Biochemist: The target is a cyanovirin-N domain-containing protein from Cordycipitaceae, and the binder is a 94-residue helical minibinder. Let me set out both chains, then ask how the starting design sits.
Target sequence: MYAPVVAAVTLLATGAVAQGLTYDTFDDRCKYLNVLGSGKKGQTAITAACLDDAGKRWQTTLNLNLCIGNDAGKLAWQDNGNFDQTCRPCTIGQLDNGPARNLGLKCNCLPAPNAVPKYTDLAVSPNNSDALGVKLVDGRFVCGSHQGDKVERN
Starting binder sequence: SLLETLKELEKLSDEEFEELIEDYEEFGVEDLSEEEFEVILKIIMEIIKNGGGKAVNNEENFVTLVNFSMEDRGFKASPESIKRIVEALLKKVQ

Structural biologist: It leans on the target mostly through helix 4. There the binder's Phe68 covers Thr86, Cys87, Arg88, Leu110 and Pro117 of the target, Leu65 touches Pro89, Asn108 and Pro117, and Asp72 hydrogen-bonds to the backbone of Asn114. The loop before that helix brings Lys54 and Ala55 to Tyr119, and Glu46 on helix 3 meets Val116. Everything here is computed, not measured: both the structures and the rankings come from a model's scoring of the interface.

Biochemist: Start in the loop, with Ala55Met. Ala55 touches the target's Tyr119. What does a longer nonpolar side chain do?

Structural biologist: The mutant scores level with the template, so the template stays as it is. Met55 reaches Pro89, Thr91 and Lys106 as well as Tyr119, but the added contacts bring no predicted gain. Perhaps they are simply weak.

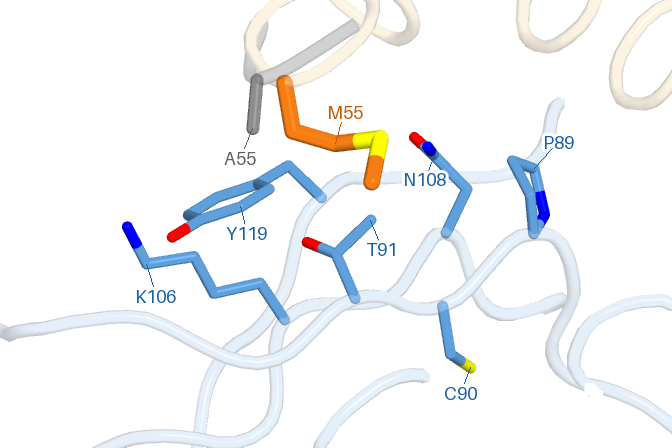
Close-up of Ala55Met, old side chain gray and new one orange, with target residues Pro89, Cys90, Thr91, Lys106, Asn108 and Tyr119 in blue. These views use one predicted model apiece and draw its polar contacts as dashes; the discussion ignores those that don't recur across predictions.

Biochemist: Next is Thr64Val on helix 4. Thr64 only grazes the target's Pro89.

Structural biologist: This mutant ranks better, and Val64 is carried forward. Val64 lies firmly against Pro89, a sensible match of nonpolar surfaces. Elsewhere, the binder's Ile47 now meets Val116 and Pro117, and Asn50 hydrogen-bonds to the backbone of Pro117.

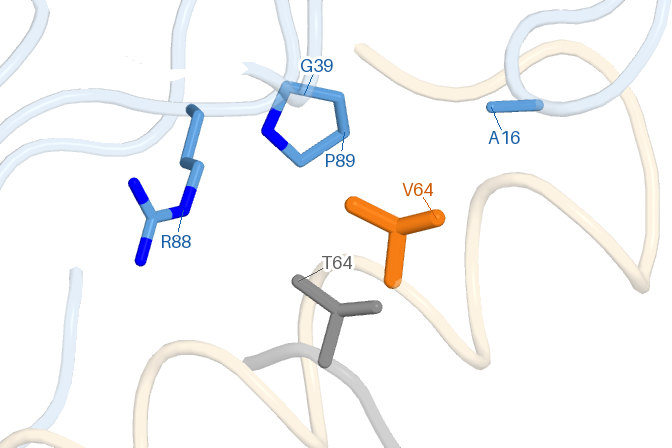
Close-up of Thr64Val, with target residues Ala16, Gly39, Arg88 and Pro89 drawn.

Biochemist: Asn61Arg sits one turn earlier on helix 4. Asn61 has only slight contact with Pro89.

Structural biologist: The mutant ranks worse, and the template keeps Asn61. Arg61 does find partners, hydrogen-bonding to the backbone of Cys90 and touching Thr91. Yet Ile47 loses Pro117, and Asn50 loses its hydrogen bonds with Pro117 and Tyr119. The larger, charged side chain may gain less locally than the interface gives up elsewhere.

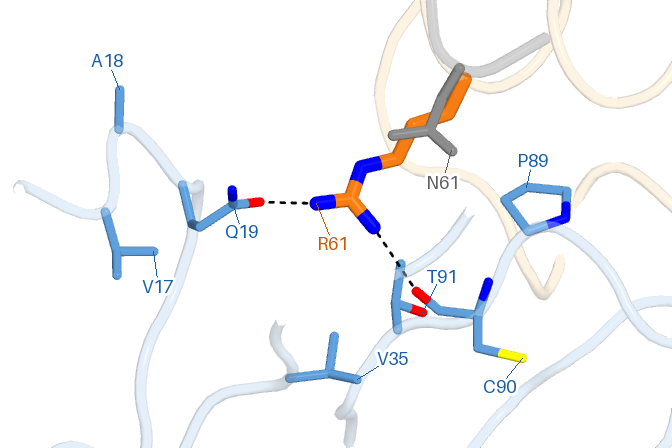
Close-up of Asn61Arg, with target residues Val17, Ala18, Gln19, Val35, Pro89, Cys90 and Thr91 drawn.

Biochemist: Now a pair, Glu46Lys + Lys54Tyr. Glu46, on helix 3, rests against Val116, and Lys54, in the loop, against Tyr119.

Structural biologist: The double mutant scores below the template, which is unchanged. Lys46 still meets Val116, but Tyr54 hardly contacts Tyr119. Val64 gains Arg88, while Ile47 loses Val116 and Pro117 and Asn50 loses its bond to Pro117. Those losses probably matter, but the two substitutions can't be separated.

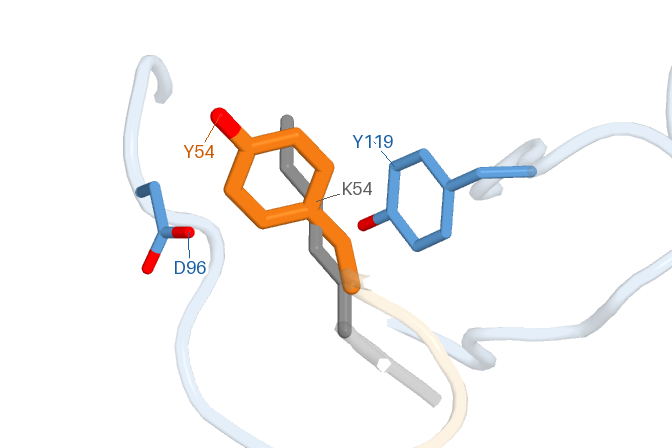
Close-up of Lys54Tyr, with target residues Asp96 and Tyr119 drawn.

Biochemist: Ile47Asp puts a charge on helix 3, where Ile47 lies against Val116 and Pro117.

Structural biologist: It ranks better, and Asp47 joins Val64 in the template. Asp47 gives up Val116, keeps Pro117 and hydrogen-bonds to the target's Asn108. A polar partner for Asn108 is the likely benefit. Nearby, Asn57 gains a hydrogen bond to Thr91, though Asn50 loses its bonds to Pro117 and Tyr119.

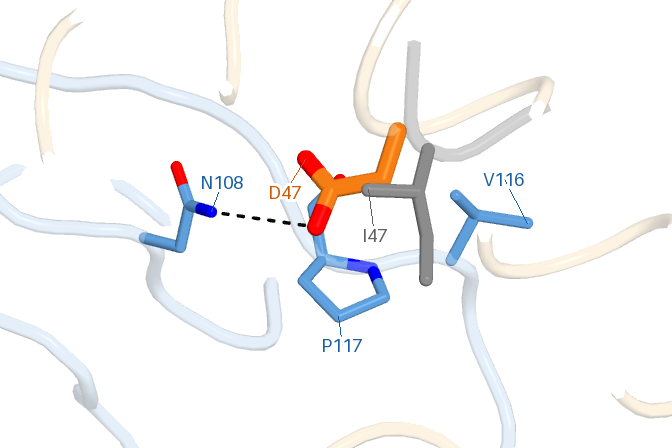
Close-up of Ile47Asp, with target residues Asn108, Val116 and Pro117 drawn.

Biochemist: Same position, Asp47Tyr: an aromatic ring replaces the side chain that bonds to Asn108 and touches Pro117.

Structural biologist: The mutant ranks far worse, so Asp47 stays. Tyr47 covers Val116 and Pro117, but the bond to Asn108 is gone and the whole binder shifts. Asn57 loses Thr91, and Val64 loses Gly39. The ring is probably too bulky here.

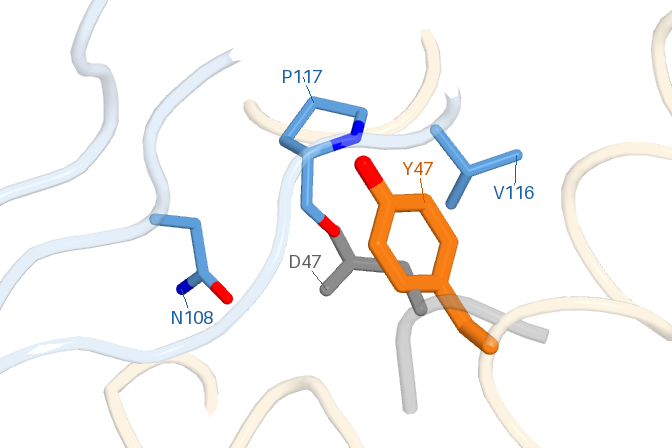
Close-up of Asp47Tyr, with target residues Asn108, Val116 and Pro117 drawn.

Biochemist: Another pair, Gly51Ile + Phe68Tyr. Gly51 just brushes Tyr119 from the loop, while Phe68 touches Thr86, Cys87, Arg88, Leu110 and Pro117.

Structural biologist: The pair scores far below the template, which keeps both residues. The model can't place this complex reliably, so there are no new contacts to read. Tyr68 adds a polar hydroxyl and Ile51 adds bulk; either could be at fault, and this mutant doesn't say which.

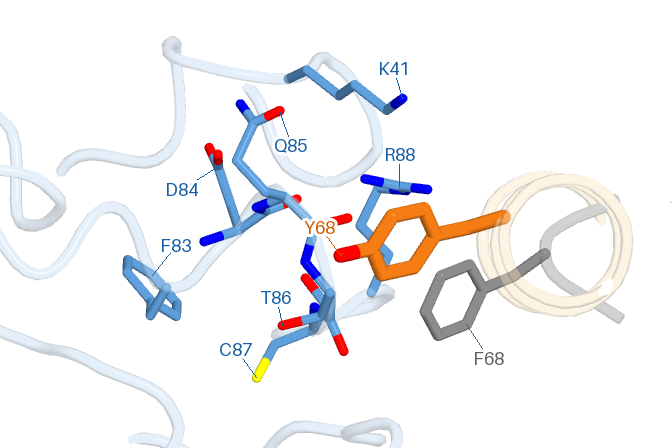
Close-up of Phe68Tyr, the variant laid onto the earlier design's pose, with target residues Lys41, Phe83, Asp84, Gln85, Thr86, Cys87 and Arg88 drawn.

Biochemist: Asp47Asn + Gly53Phe comes next. Asp47 bonds to Asn108 and touches Pro117; Gly53, in the loop, has no lasting contact with the target.

Structural biologist: The double mutant ranks better, and both substitutions enter the template beside Val64. Asn47 keeps the hydrogen bond to Asn108 and adds one to the backbone of Pro117, which may help. Phe53 still finds no lasting target contact, but neither change is tested alone, so the credit stays shared.

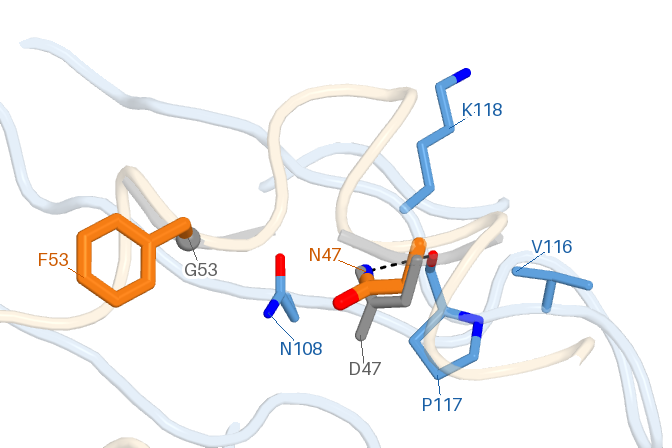
Close-up of Asp47Asn + Gly53Phe, with target residues Asn108, Val116, Pro117 and Lys118 drawn.

Biochemist: Consider Lys54Glu + Ala55Asp. In this template Lys54 forms a salt bridge with the target's Asp96 and touches Tyr119, and Ala55 sits against Pro89 and Cys107.

Structural biologist: This mutant scores far below the template, which is retained. Glu54 has no lasting contact, Asp55 moves to Tyr119, and the binder shifts. Asn47 also loses its bond to Pro117. Two new negative charges may suit this loop poorly, though the pair alone can't assign the blame.

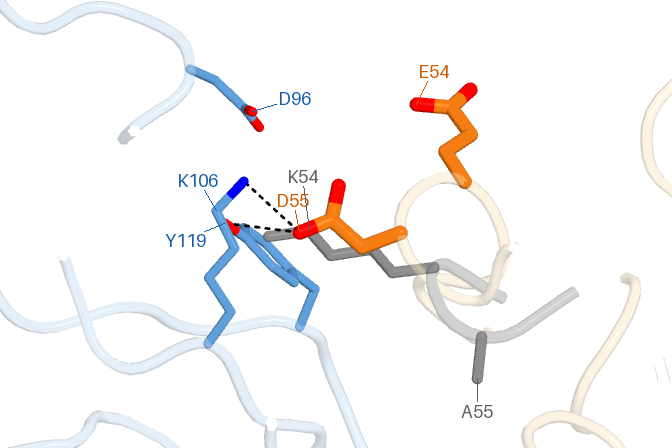
Close-up of Ala55Asp + Lys54Glu, the old binder laid onto the new pose, with target residues Asp96, Lys106 and Tyr119 drawn.

Biochemist: And Asn57Arg + Val64Tyr? Asn57, in the loop, hydrogen-bonds to Thr91; Val64 touches Gly39, Arg88 and Pro89.

Structural biologist: The pair ranks far worse, and the template holds. No dependable placement comes out, so the new side chains' contacts are unknown. Both are much larger than what they replace, and crowding is a plausible cause, but the two effects remain tangled.

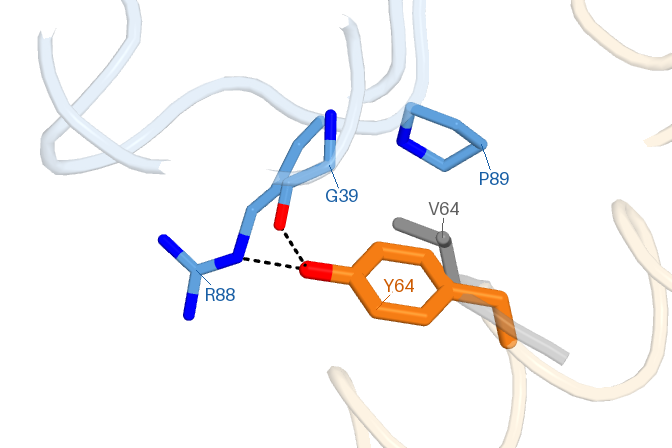
Close-up of Val64Tyr, with target residues Gly39, Arg88 and Pro89 drawn.

Biochemist: Take Phe68Glu by itself, at the helix 4 residue that touches Thr86, Cys87, Arg88, Leu110 and Pro117.

Structural biologist: It scores far below the template, so Phe68 stays. Again the model finds no reliable placement. A charged side chain probably can't replace an aromatic one against Leu110 and Pro117, even with Arg88 nearby.

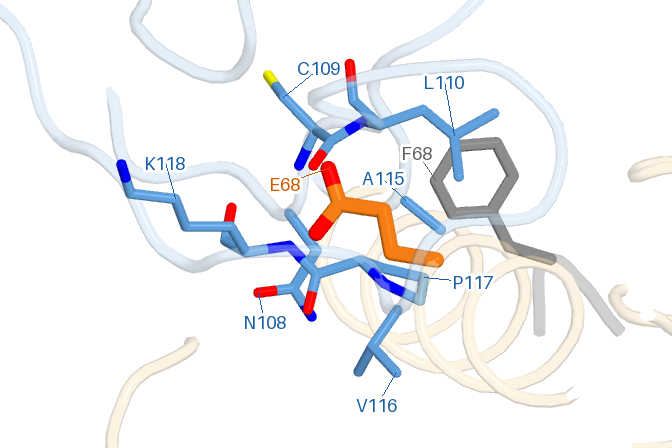
Close-up of Phe68Glu, the variant laid onto the earlier design's pose, with target residues Asn108, Cys109, Leu110, Ala115, Val116, Pro117 and Lys118 drawn.

Biochemist: Lys54Glu now appears alone, replacing the lysine that pairs with Asp96 and touches Tyr119.

Structural biologist: The mutant ranks on a par with the template, which keeps Lys54. Glu54 still touches Tyr119 but loses the salt bridge. Backbone hydrogen bonds from Asn50 to Lys118 and from Gly51 to Asn108 and Tyr119 appear, perhaps as compensation. This also suggests that Ala55Asp accounts for much of the earlier pair's drop.

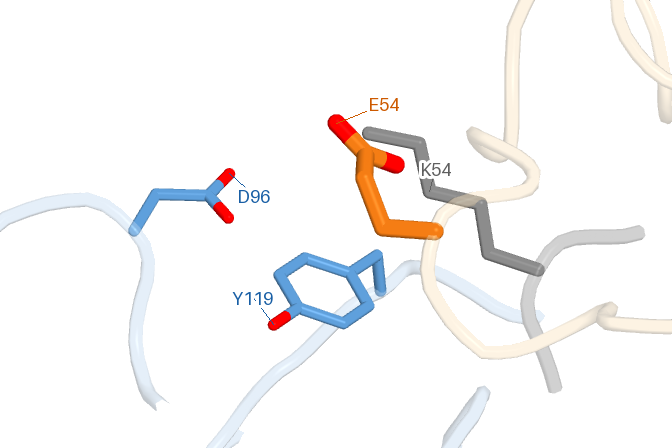
Close-up of Lys54Glu, with target residues Asp96 and Tyr119 drawn.

Biochemist: Phe68Gln tries an uncharged polar side chain in place of the same phenylalanine.

Structural biologist: It ranks far worse, and Phe68 remains. Gln68 touches only Arg88. Asp72 gains a salt bridge with Arg88 but drops its bond to Asn114, and Glu71 loses Lys41. Losing the nonpolar ring is the likely problem, since removing the charge seen in Phe68Glu doesn't rescue the position.

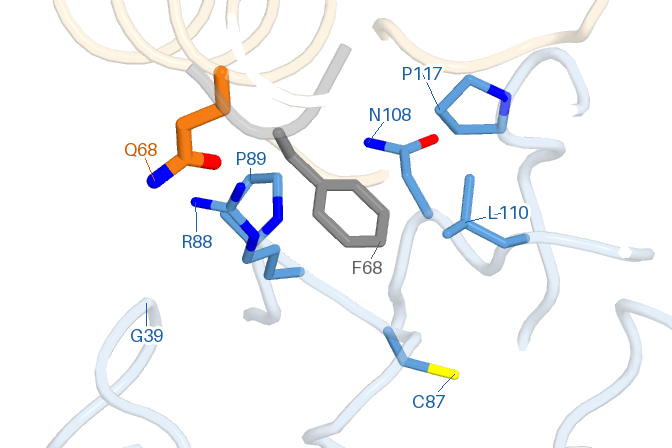
Close-up of Phe68Gln, with target residues Gly39, Cys87, Arg88, Pro89, Asn108, Leu110 and Pro117 drawn.

Biochemist: Tyr24Gly strips a loop side chain that rests against the target's Gly39.

Structural biologist: The mutant scores far below the template, which keeps Tyr24. Gly24 makes no lasting contact, Asn47 loses Pro117 and Glu71 loses Lys41. The missing aromatic ring is the obvious suspect, but one contact with Gly39 doesn't fully explain so large a drop.

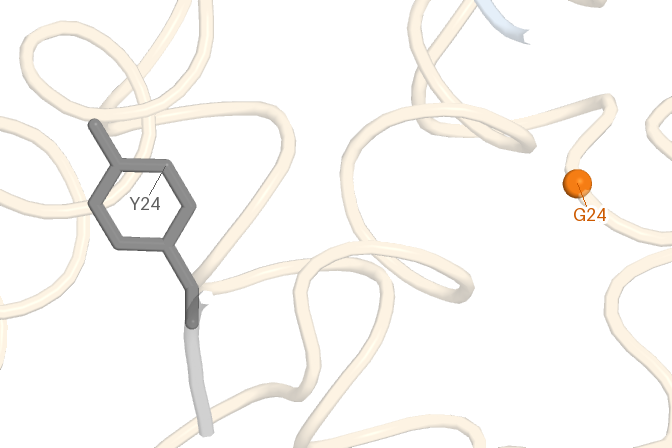
Close-up of Tyr24Gly, the old binder laid onto the new pose, with no target residue close enough to be drawn.

Biochemist: Asp72Asn, on helix 4, is a subtle change. Asp72 touches Leu110 and Pro113 and hydrogen-bonds to the backbone of Asn114.

Structural biologist: Subtle in size, yet it ranks far worse, and Asp72 stays. Asn72 still touches Leu110 and bonds to the backbones of Asn114 and Ala115. Asn47 loses Pro117, and Val64 loses Gly39. The negative charge may matter, but the local contacts don't explain the result.

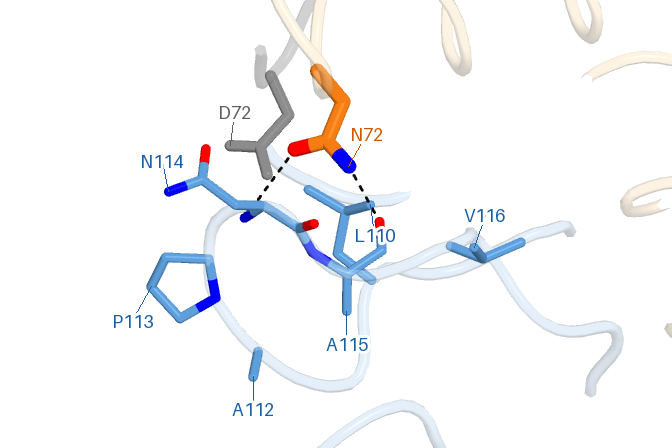
Close-up of Asp72Asn, with target residues Leu110, Ala112, Pro113, Asn114, Ala115 and Val116 drawn.

Biochemist: Then Asn47Ser + Lys54Asp. Asn47 bonds to Asn108 and to the backbone of Pro117; Lys54 pairs with Asp96 and touches Tyr119.

Structural biologist: The double mutant scores far below the template, which is unchanged. Ser47 merely skims Val116, Asp54 has no lasting contact, and the binder shifts. Serine is probably too short to replace asparagine's bonds, but Lys54Asp came along, so the cause stays open.

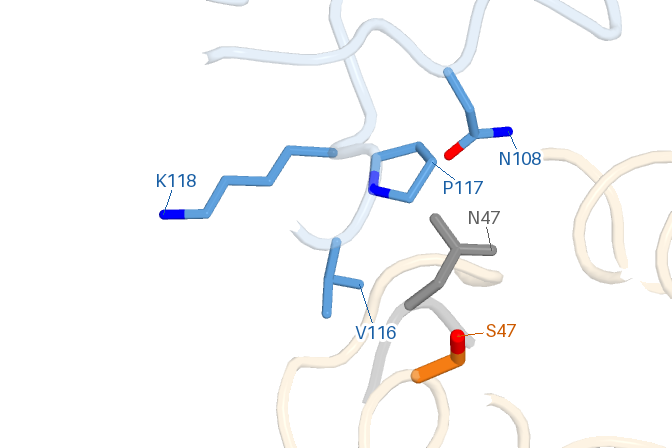
Close-up of Asn47Ser, with target residues Asn108, Val116, Pro117 and Lys118 drawn.

Biochemist: Which design stands at the end?

Structural biologist: That was the last mutant. The best overall is the template carrying Thr64Val, Ile47Asn and Gly53Phe, and it ranks far better than the starting design.
Final binder sequence: SLLETLKELEKLSDEEFEELIEDYEEFGVEDLSEEEFEVILKIIMENIKNGGFKAVNNEENFVVLVNFSMEDRGFKASPESIKRIVEALLKKVQ

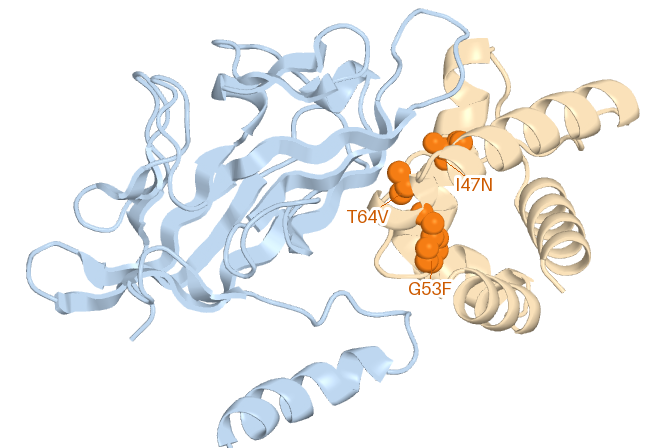
The whole final complex, target pale blue and binder pale orange, with the side chains that differ from the start as orange spheres.

Biochemist: So what does this target want from a binder?

Structural biologist: The predictions favor an aromatic, nonpolar anchor at 68, facing Thr86, Cys87, Arg88, Leu110 and Pro117. Glutamate and glutamine each fail there alone; tyrosine fails only in a pair. At 64 they favor a compact nonpolar side chain against Pro89, with valine above threonine; tyrosine's poor showing is shared with Asn57Arg.

Position 47 favors a polar side chain that reaches Asn108. Aspartate outranks isoleucine, and tyrosine is far worse. Asparagine does well alongside Phe53, while serine does badly alongside Asp54, so those two verdicts are less certain.

Keep Asp72 and Tyr24, whose replacements by asparagine and glycine are costly for reasons the contacts only partly show. Asn61 is preferred to arginine. At 55, alanine and methionine are equivalent, but aspartate looks harmful. At 54, lysine and glutamate rank alike, so the salt bridge to Asp96 seems dispensable. Above all, avoid putting polar or charged groups at 68 or a bulky ring at 47. Whether any of these designs truly binds remains unknown.